The site on this actinomycete protein, a tetracycline repressor TetR C-terminal domain-containing protein, poses a problem of mixed chemistry. Its mostly helical surface has a strip of leucine and valine side chains, with an arginine at one end and aspartates toward the other. A binder has to cover the nonpolar middle while accommodating opposite charges on either side.

Target sequence: MQALADEIGVDRKTLHYHVDSRATLLQLVAADTFRDAMRTHDFVDFDDWQTAVRSFAHITRDAVNAAGAWAGYVAIDSEDDLESVRPAEIAVERLVEAGLPVADAGRAIAMIAVLAFSSARDQLVSADHRHPQEQVLKDAIDRMPSDRFGLIRRLLGAGGPSLGSDEQFDFELRLIETGITYLLEQTAPIA

The starting design is a 93-residue minibinder that meets this surface with its first and third helices.

Starting sequence: NPQVEEYKAAVNSLLMQGADAYEDWVNADGDEEADAAARAAMSSVADDAYDLYREIKDYIETTPLSKADRQEANELKRISHDLHKVLMRVLAQ

All structures and effects on binding described here are computed, not measured. Each step makes one substitution in the template, meaning the best design up to that point.

## Step 1: Asp82Tyr

Asp82Tyr, in the binder's third helix, is predicted to strengthen binding. The aspartate hydrogen-bonds to target Thr33 but sits close to the like charges of target Asp32 and Asp36. Tyrosine instead rests against those aspartates and hydrogen-bonds to target Asp36 and Arg39. Nearby, binder Arg78 replaces binder Lys85 as the salt-bridge partner of Asp36, while binder Leu15 loses contact with target Val29. The gain probably combines relief of charge repulsion with the new ring and hydroxyl contacts. Tyr82 enters the template.

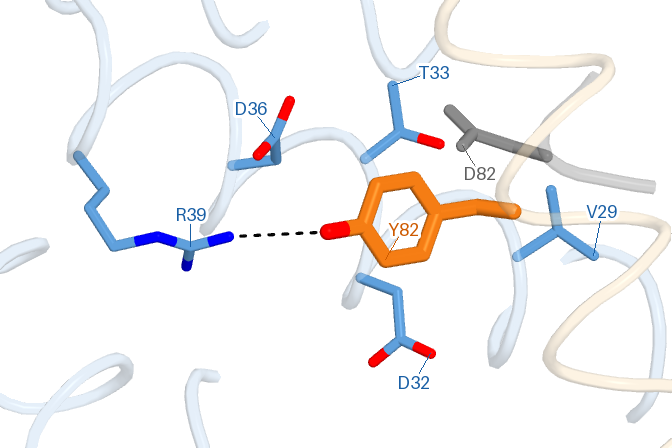
Asp82Tyr is shown with the old side chain in gray, the new one in orange, and target residues including Asp32, Asp36 and Arg39 in blue. Only one of the repeated predictions is pictured each time, with dashes for its possible hydrogen bonds; the text counts only contacts that most of the models share.

## Step 2: Tyr82Arg

Tyr82Arg scores far below the template. A positive charge might seem a natural partner for target Asp32 and Asp36, but the variant has no reliably modelled binding position. It gives up the tyrosine's packing and hydrogen bonds and could bring a like charge near target Arg39. This suggests that the position needs more than the removal of a negative charge. Tyr82 stays.

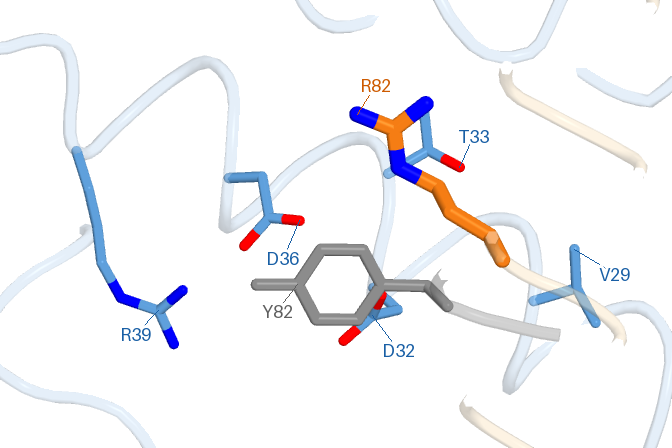
Tyr82Arg is shown beside target Asp32, Thr33, Asp36 and Arg39.

## Step 3: Asp20Arg

With Asp20Arg, in the first helix, the design is predicted to bind much worse. Binder Asp20 forms a salt bridge with target Arg22, and after the charge reversal no dependable complex emerges. The likely cause is that an attraction becomes a repulsion between arginines. The template keeps Asp20.

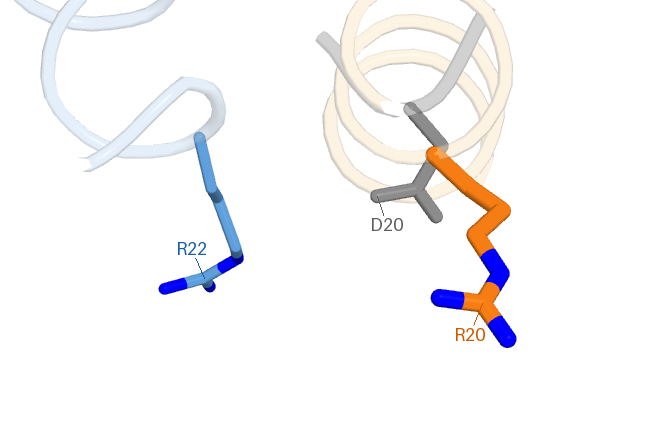
Asp20Arg is shown with target Arg22.

## Step 4: Glu75Asn

The predicted effect of Glu75Asn, in the third helix, is positive. Both side chains lie against target Ala66, so the contacts do not explain the gain. Removing a negative charge in the neighbourhood of target Asp62 may help, though that is conjecture. Asn75 is carried forward alongside Tyr82.

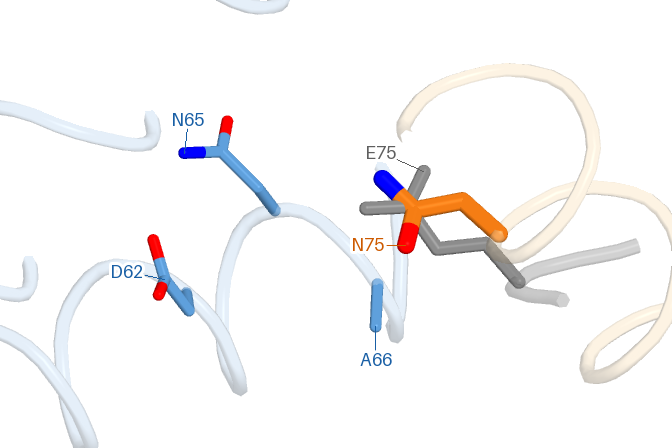
Glu75Asn is shown near target Asp62, Asn65 and Ala66.

## Step 5: Ala19Leu

Ala19Leu is predicted to weaken binding sharply. The alanine's methyl group, on the first helix, fits against target Arg22 and Leu26, whereas the leucine variant cannot be placed on the target with confidence. Although leucine is also nonpolar, it probably needs more room than this close approach allows. Ala19 is retained.

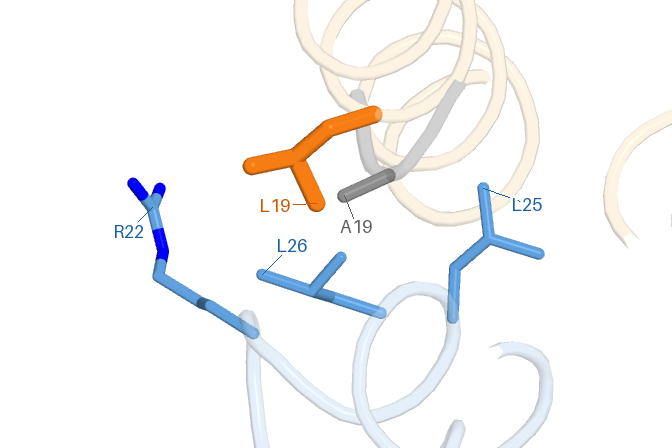
Ala19Leu is shown with target Arg22, Leu25 and Leu26.

## Step 6: Leu83Val

Leu83Val scores about level with the template. At this third-helix position, the shorter valine reaches target Val29 just as leucine does, which suggests that the extra length adds little. With no clear gain, the template keeps Leu83.

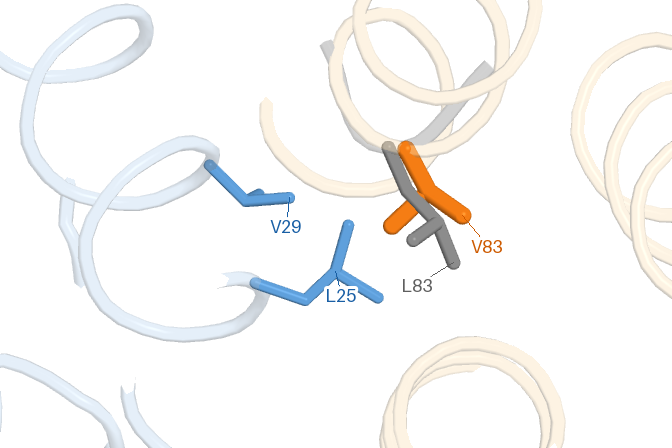
Leu83Val is shown next to target Leu25 and Val29.

## Step 7: Tyr22Leu

Tyr22Leu, in the first helix, is predicted to diminish binding greatly. The tyrosine spans target Ser21, Thr24 and Leu25, and leucine keeps Ser21 and Leu25 but misses Thr24. The surrounding interface also shifts. Binder Ala19 loses target Leu26, binder Val26 moves from target Ser21 to target Leu15, and binder Trp25 and Asp35 pick up target Arg12. These new contacts evidently do not compensate, and the broad aromatic ring may be what seats the helix. Tyr22 remains.

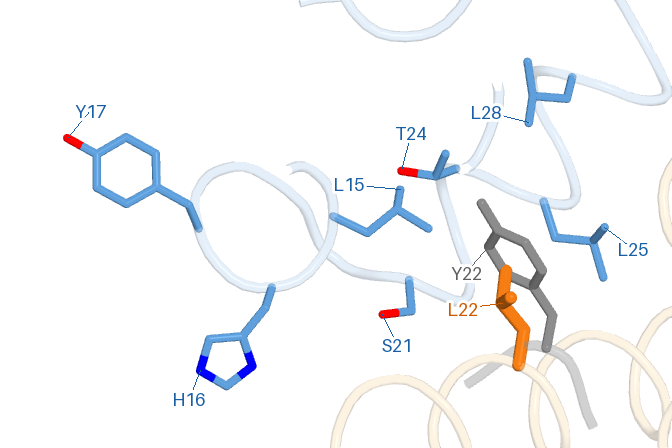
Tyr22Leu is shown among target residues including Leu15, Ser21, Thr24 and Leu25.

## Step 8: Leu83Gly

Leu83Gly leaves predicted binding essentially unchanged. Glycine only grazes target Val29, and binder Leu15 loses contact with target Leu26, but binder Ile79 now settles against target Ala67 and Trp70. That adjustment may offset the loss, or the side chain at 83 may simply contribute little, as the valine result also suggests. The substitution is not kept.

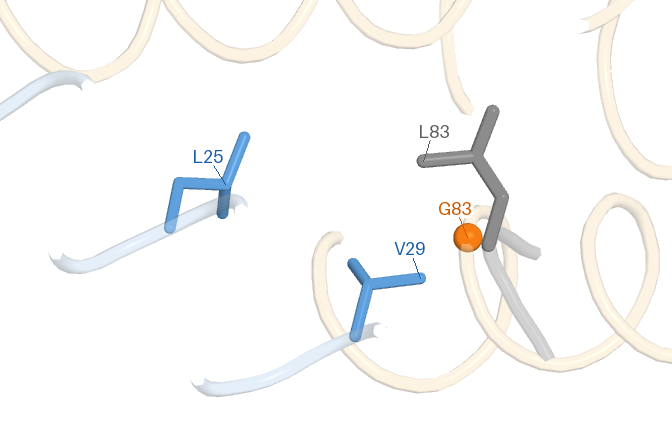
Leu83Gly is shown with target Leu25 and Val29.

## Step 9: Ile79Ser

For Ile79Ser, in the third helix, the predicted effect is neutral. Isoleucine makes only glancing contact with target Val29, Thr33 and Ala66, and serine does the same. There seems to be little nonpolar packing to lose here. Ile79 stays in the template.

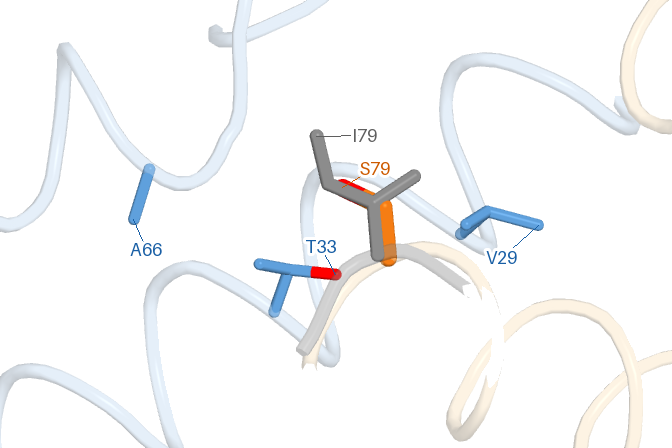
Ile79Ser is shown near target Val29, Thr33 and Ala66.

## Step 10: Val86Met

The Val86Met variant is predicted to bind about as well as the template. From the third helix, both side chains lean on target Leu28 and Val29. The longer, flexible methionine apparently finds room but reaches no new partner, and Val86 is retained.

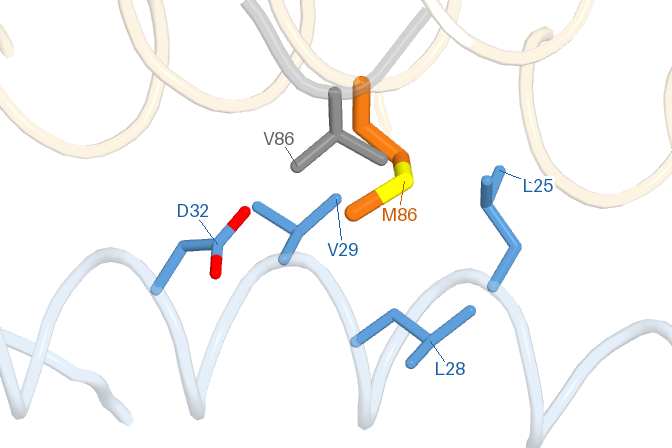
Val86Met is shown beside target Leu25, Leu28, Val29 and Asp32.

## Step 11: Ala19Met

Ala19Met scores far below the template. Methionine keeps the alanine's contacts with target Arg22 and Leu26. Elsewhere, binder Glu23 gains a salt bridge to Arg22, while binder Met16 loses its contact with Leu26. These modest changes hardly account for so large a drop. Taken with the leucine result, however, they suggest that bulk at 19 disturbs the fit even when the side chain is flexible. The template keeps Ala19.

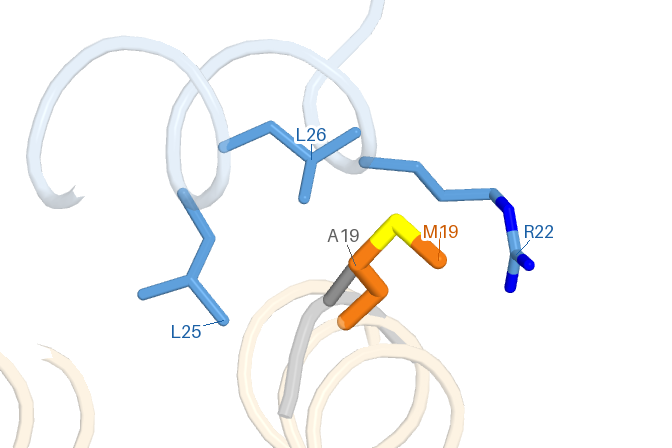
Ala19Met is shown with target Arg22, Leu25 and Leu26.

## Step 12: Gly18Tyr

The predicted effect of Gly18Tyr is strongly negative. This first-helix glycine only brushes target Leu25, which might look like an invitation to fill a gap, yet the tyrosine variant yields no trustworthy arrangement of the two proteins. The ring probably crowds either the target or the binder's own neighbouring side chains. Gly18 stays.

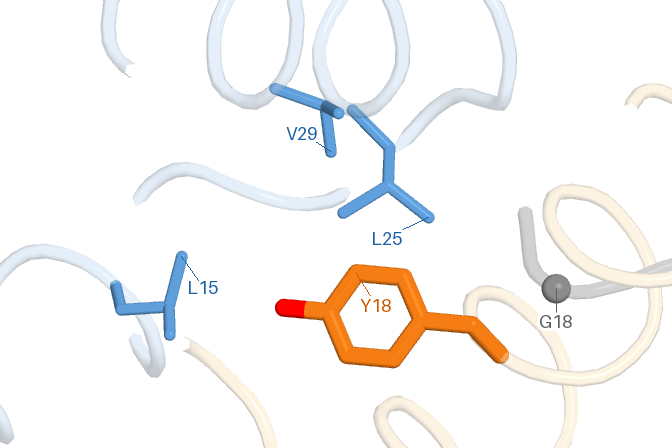
Gly18Tyr is shown near target Leu15, Leu25 and Val29.

## Step 13: Tyr22Lys

Tyr22Lys is predicted to weaken binding. Lysine still contacts target Leu25 and adds a hydrogen bond to the backbone of target Ala23, but it gives up target Ser21 and Thr24. Binder Leu83 and Val86 gain contact with Leu25. Meanwhile binder Met16 parts from target Leu26, and target Arg22 loses both its packing with binder Ala19 and its salt bridge with binder Asp20. The penalty is smaller than with leucine, but removing the ring again appears to unseat the first helix. Tyr22 is kept.

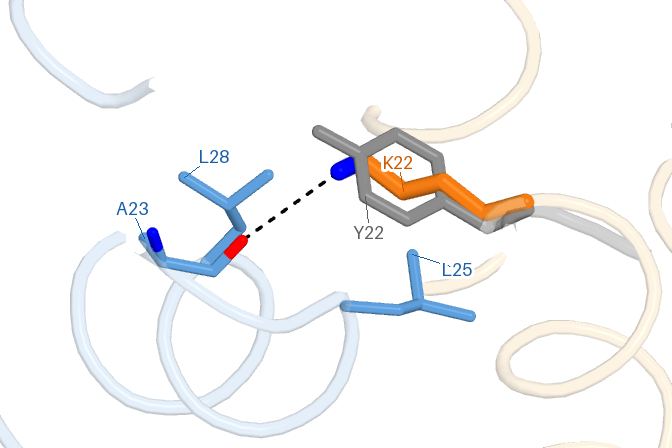
Tyr22Lys is shown with target Ala23, Leu25 and Leu28, the old binder being superimposed on the new pose.

## Step 14: Leu83Pro

With Leu83Pro, the design is predicted to bind far worse. Leucine touches target Val29, while the proline variant's placement is too uncertain to assign contacts. Since valine and glycine are both tolerated, lost packing is an unlikely explanation. Proline lacks the backbone amide hydrogen needed for helical hydrogen bonding and probably distorts the third helix. Leu83 remains.

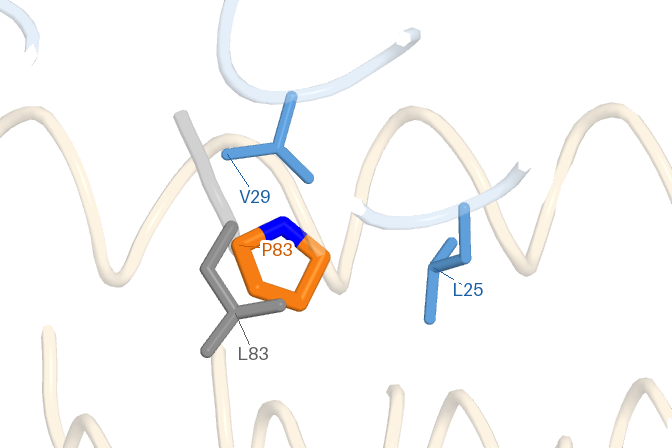
Leu83Pro is shown beside target Leu25 and Val29.

## Step 15: Ile79Arg

Ile79Arg is predicted to boost binding. Where isoleucine only skims the surface, arginine hydrogen-bonds to the backbone of target Asn65 and Ala66. These residues lie near the end of a target helix, where carbonyl oxygens are often free to accept such bonds. Serine makes no difference here, so the gain probably depends on reach as well as polarity. Arg79 joins the template.

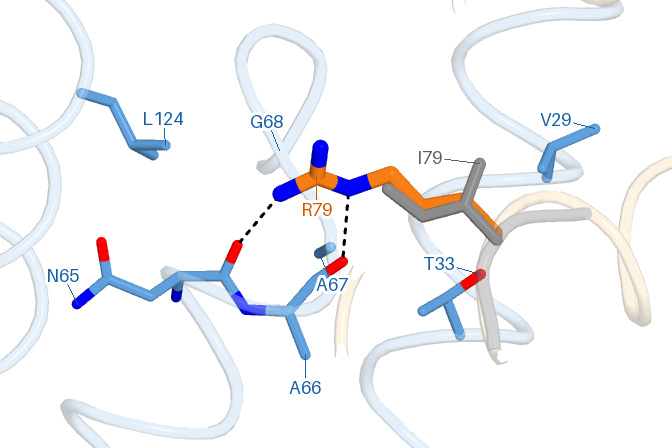
Ile79Arg is shown among target residues including Asn65, Ala66, Ala67 and Gly68.

## The resulting design and the site's preferences

The best design overall carries Asp82Tyr, Glu75Asn and Ile79Arg. It is predicted to bind far better than the starting design, and its interface is modelled with confidence.

Final sequence: NPQVEEYKAAVNSLLMQGADAYEDWVNADGDEEADAAARAAMSSVADDAYDLYREIKDYIETTPLSKADRQEANNLKRRSHYLHKVLMRVLAQ

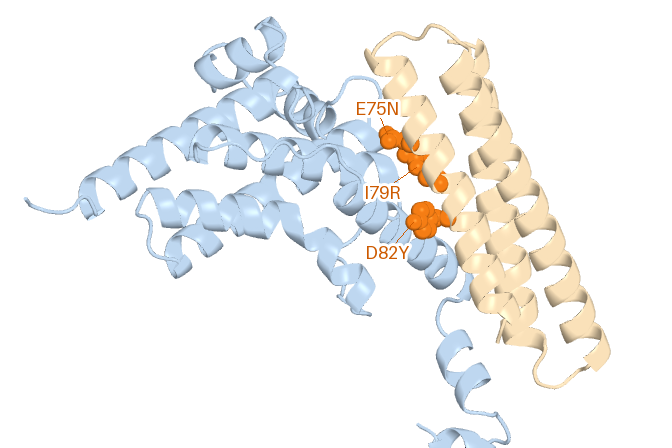
The whole final complex is shown with the target in pale blue, the binder in pale orange, and the side chains that differ from the start as orange spheres.

On the binder's first helix, the predictions favor a close fit: small residues at 18 and 19 facing target Leu25 and Leu26, an aspartate at 20 paired with target Arg22, and a tyrosine at 22 lying across target Ser21, Thr24 and Leu25.

On the third helix, they favor asparagine over glutamate at 75, a long hydrogen-bond donor such as arginine at 79, and a tyrosine at 82 that engages both target Asp36 and Arg39. Binder Arg78 and Arg89 form modelled salt bridges with target Asp36 and Asp32, respectively, although no substitution tests them. The positions over target Val29 are more forgiving, with 83 accepting valine or glycine and 86 accepting methionine.

The predictions argue against bulk at binder positions 18 and 19, arginine at 20, either aspartate or arginine at 82, loss of the ring at 22, and proline at 83.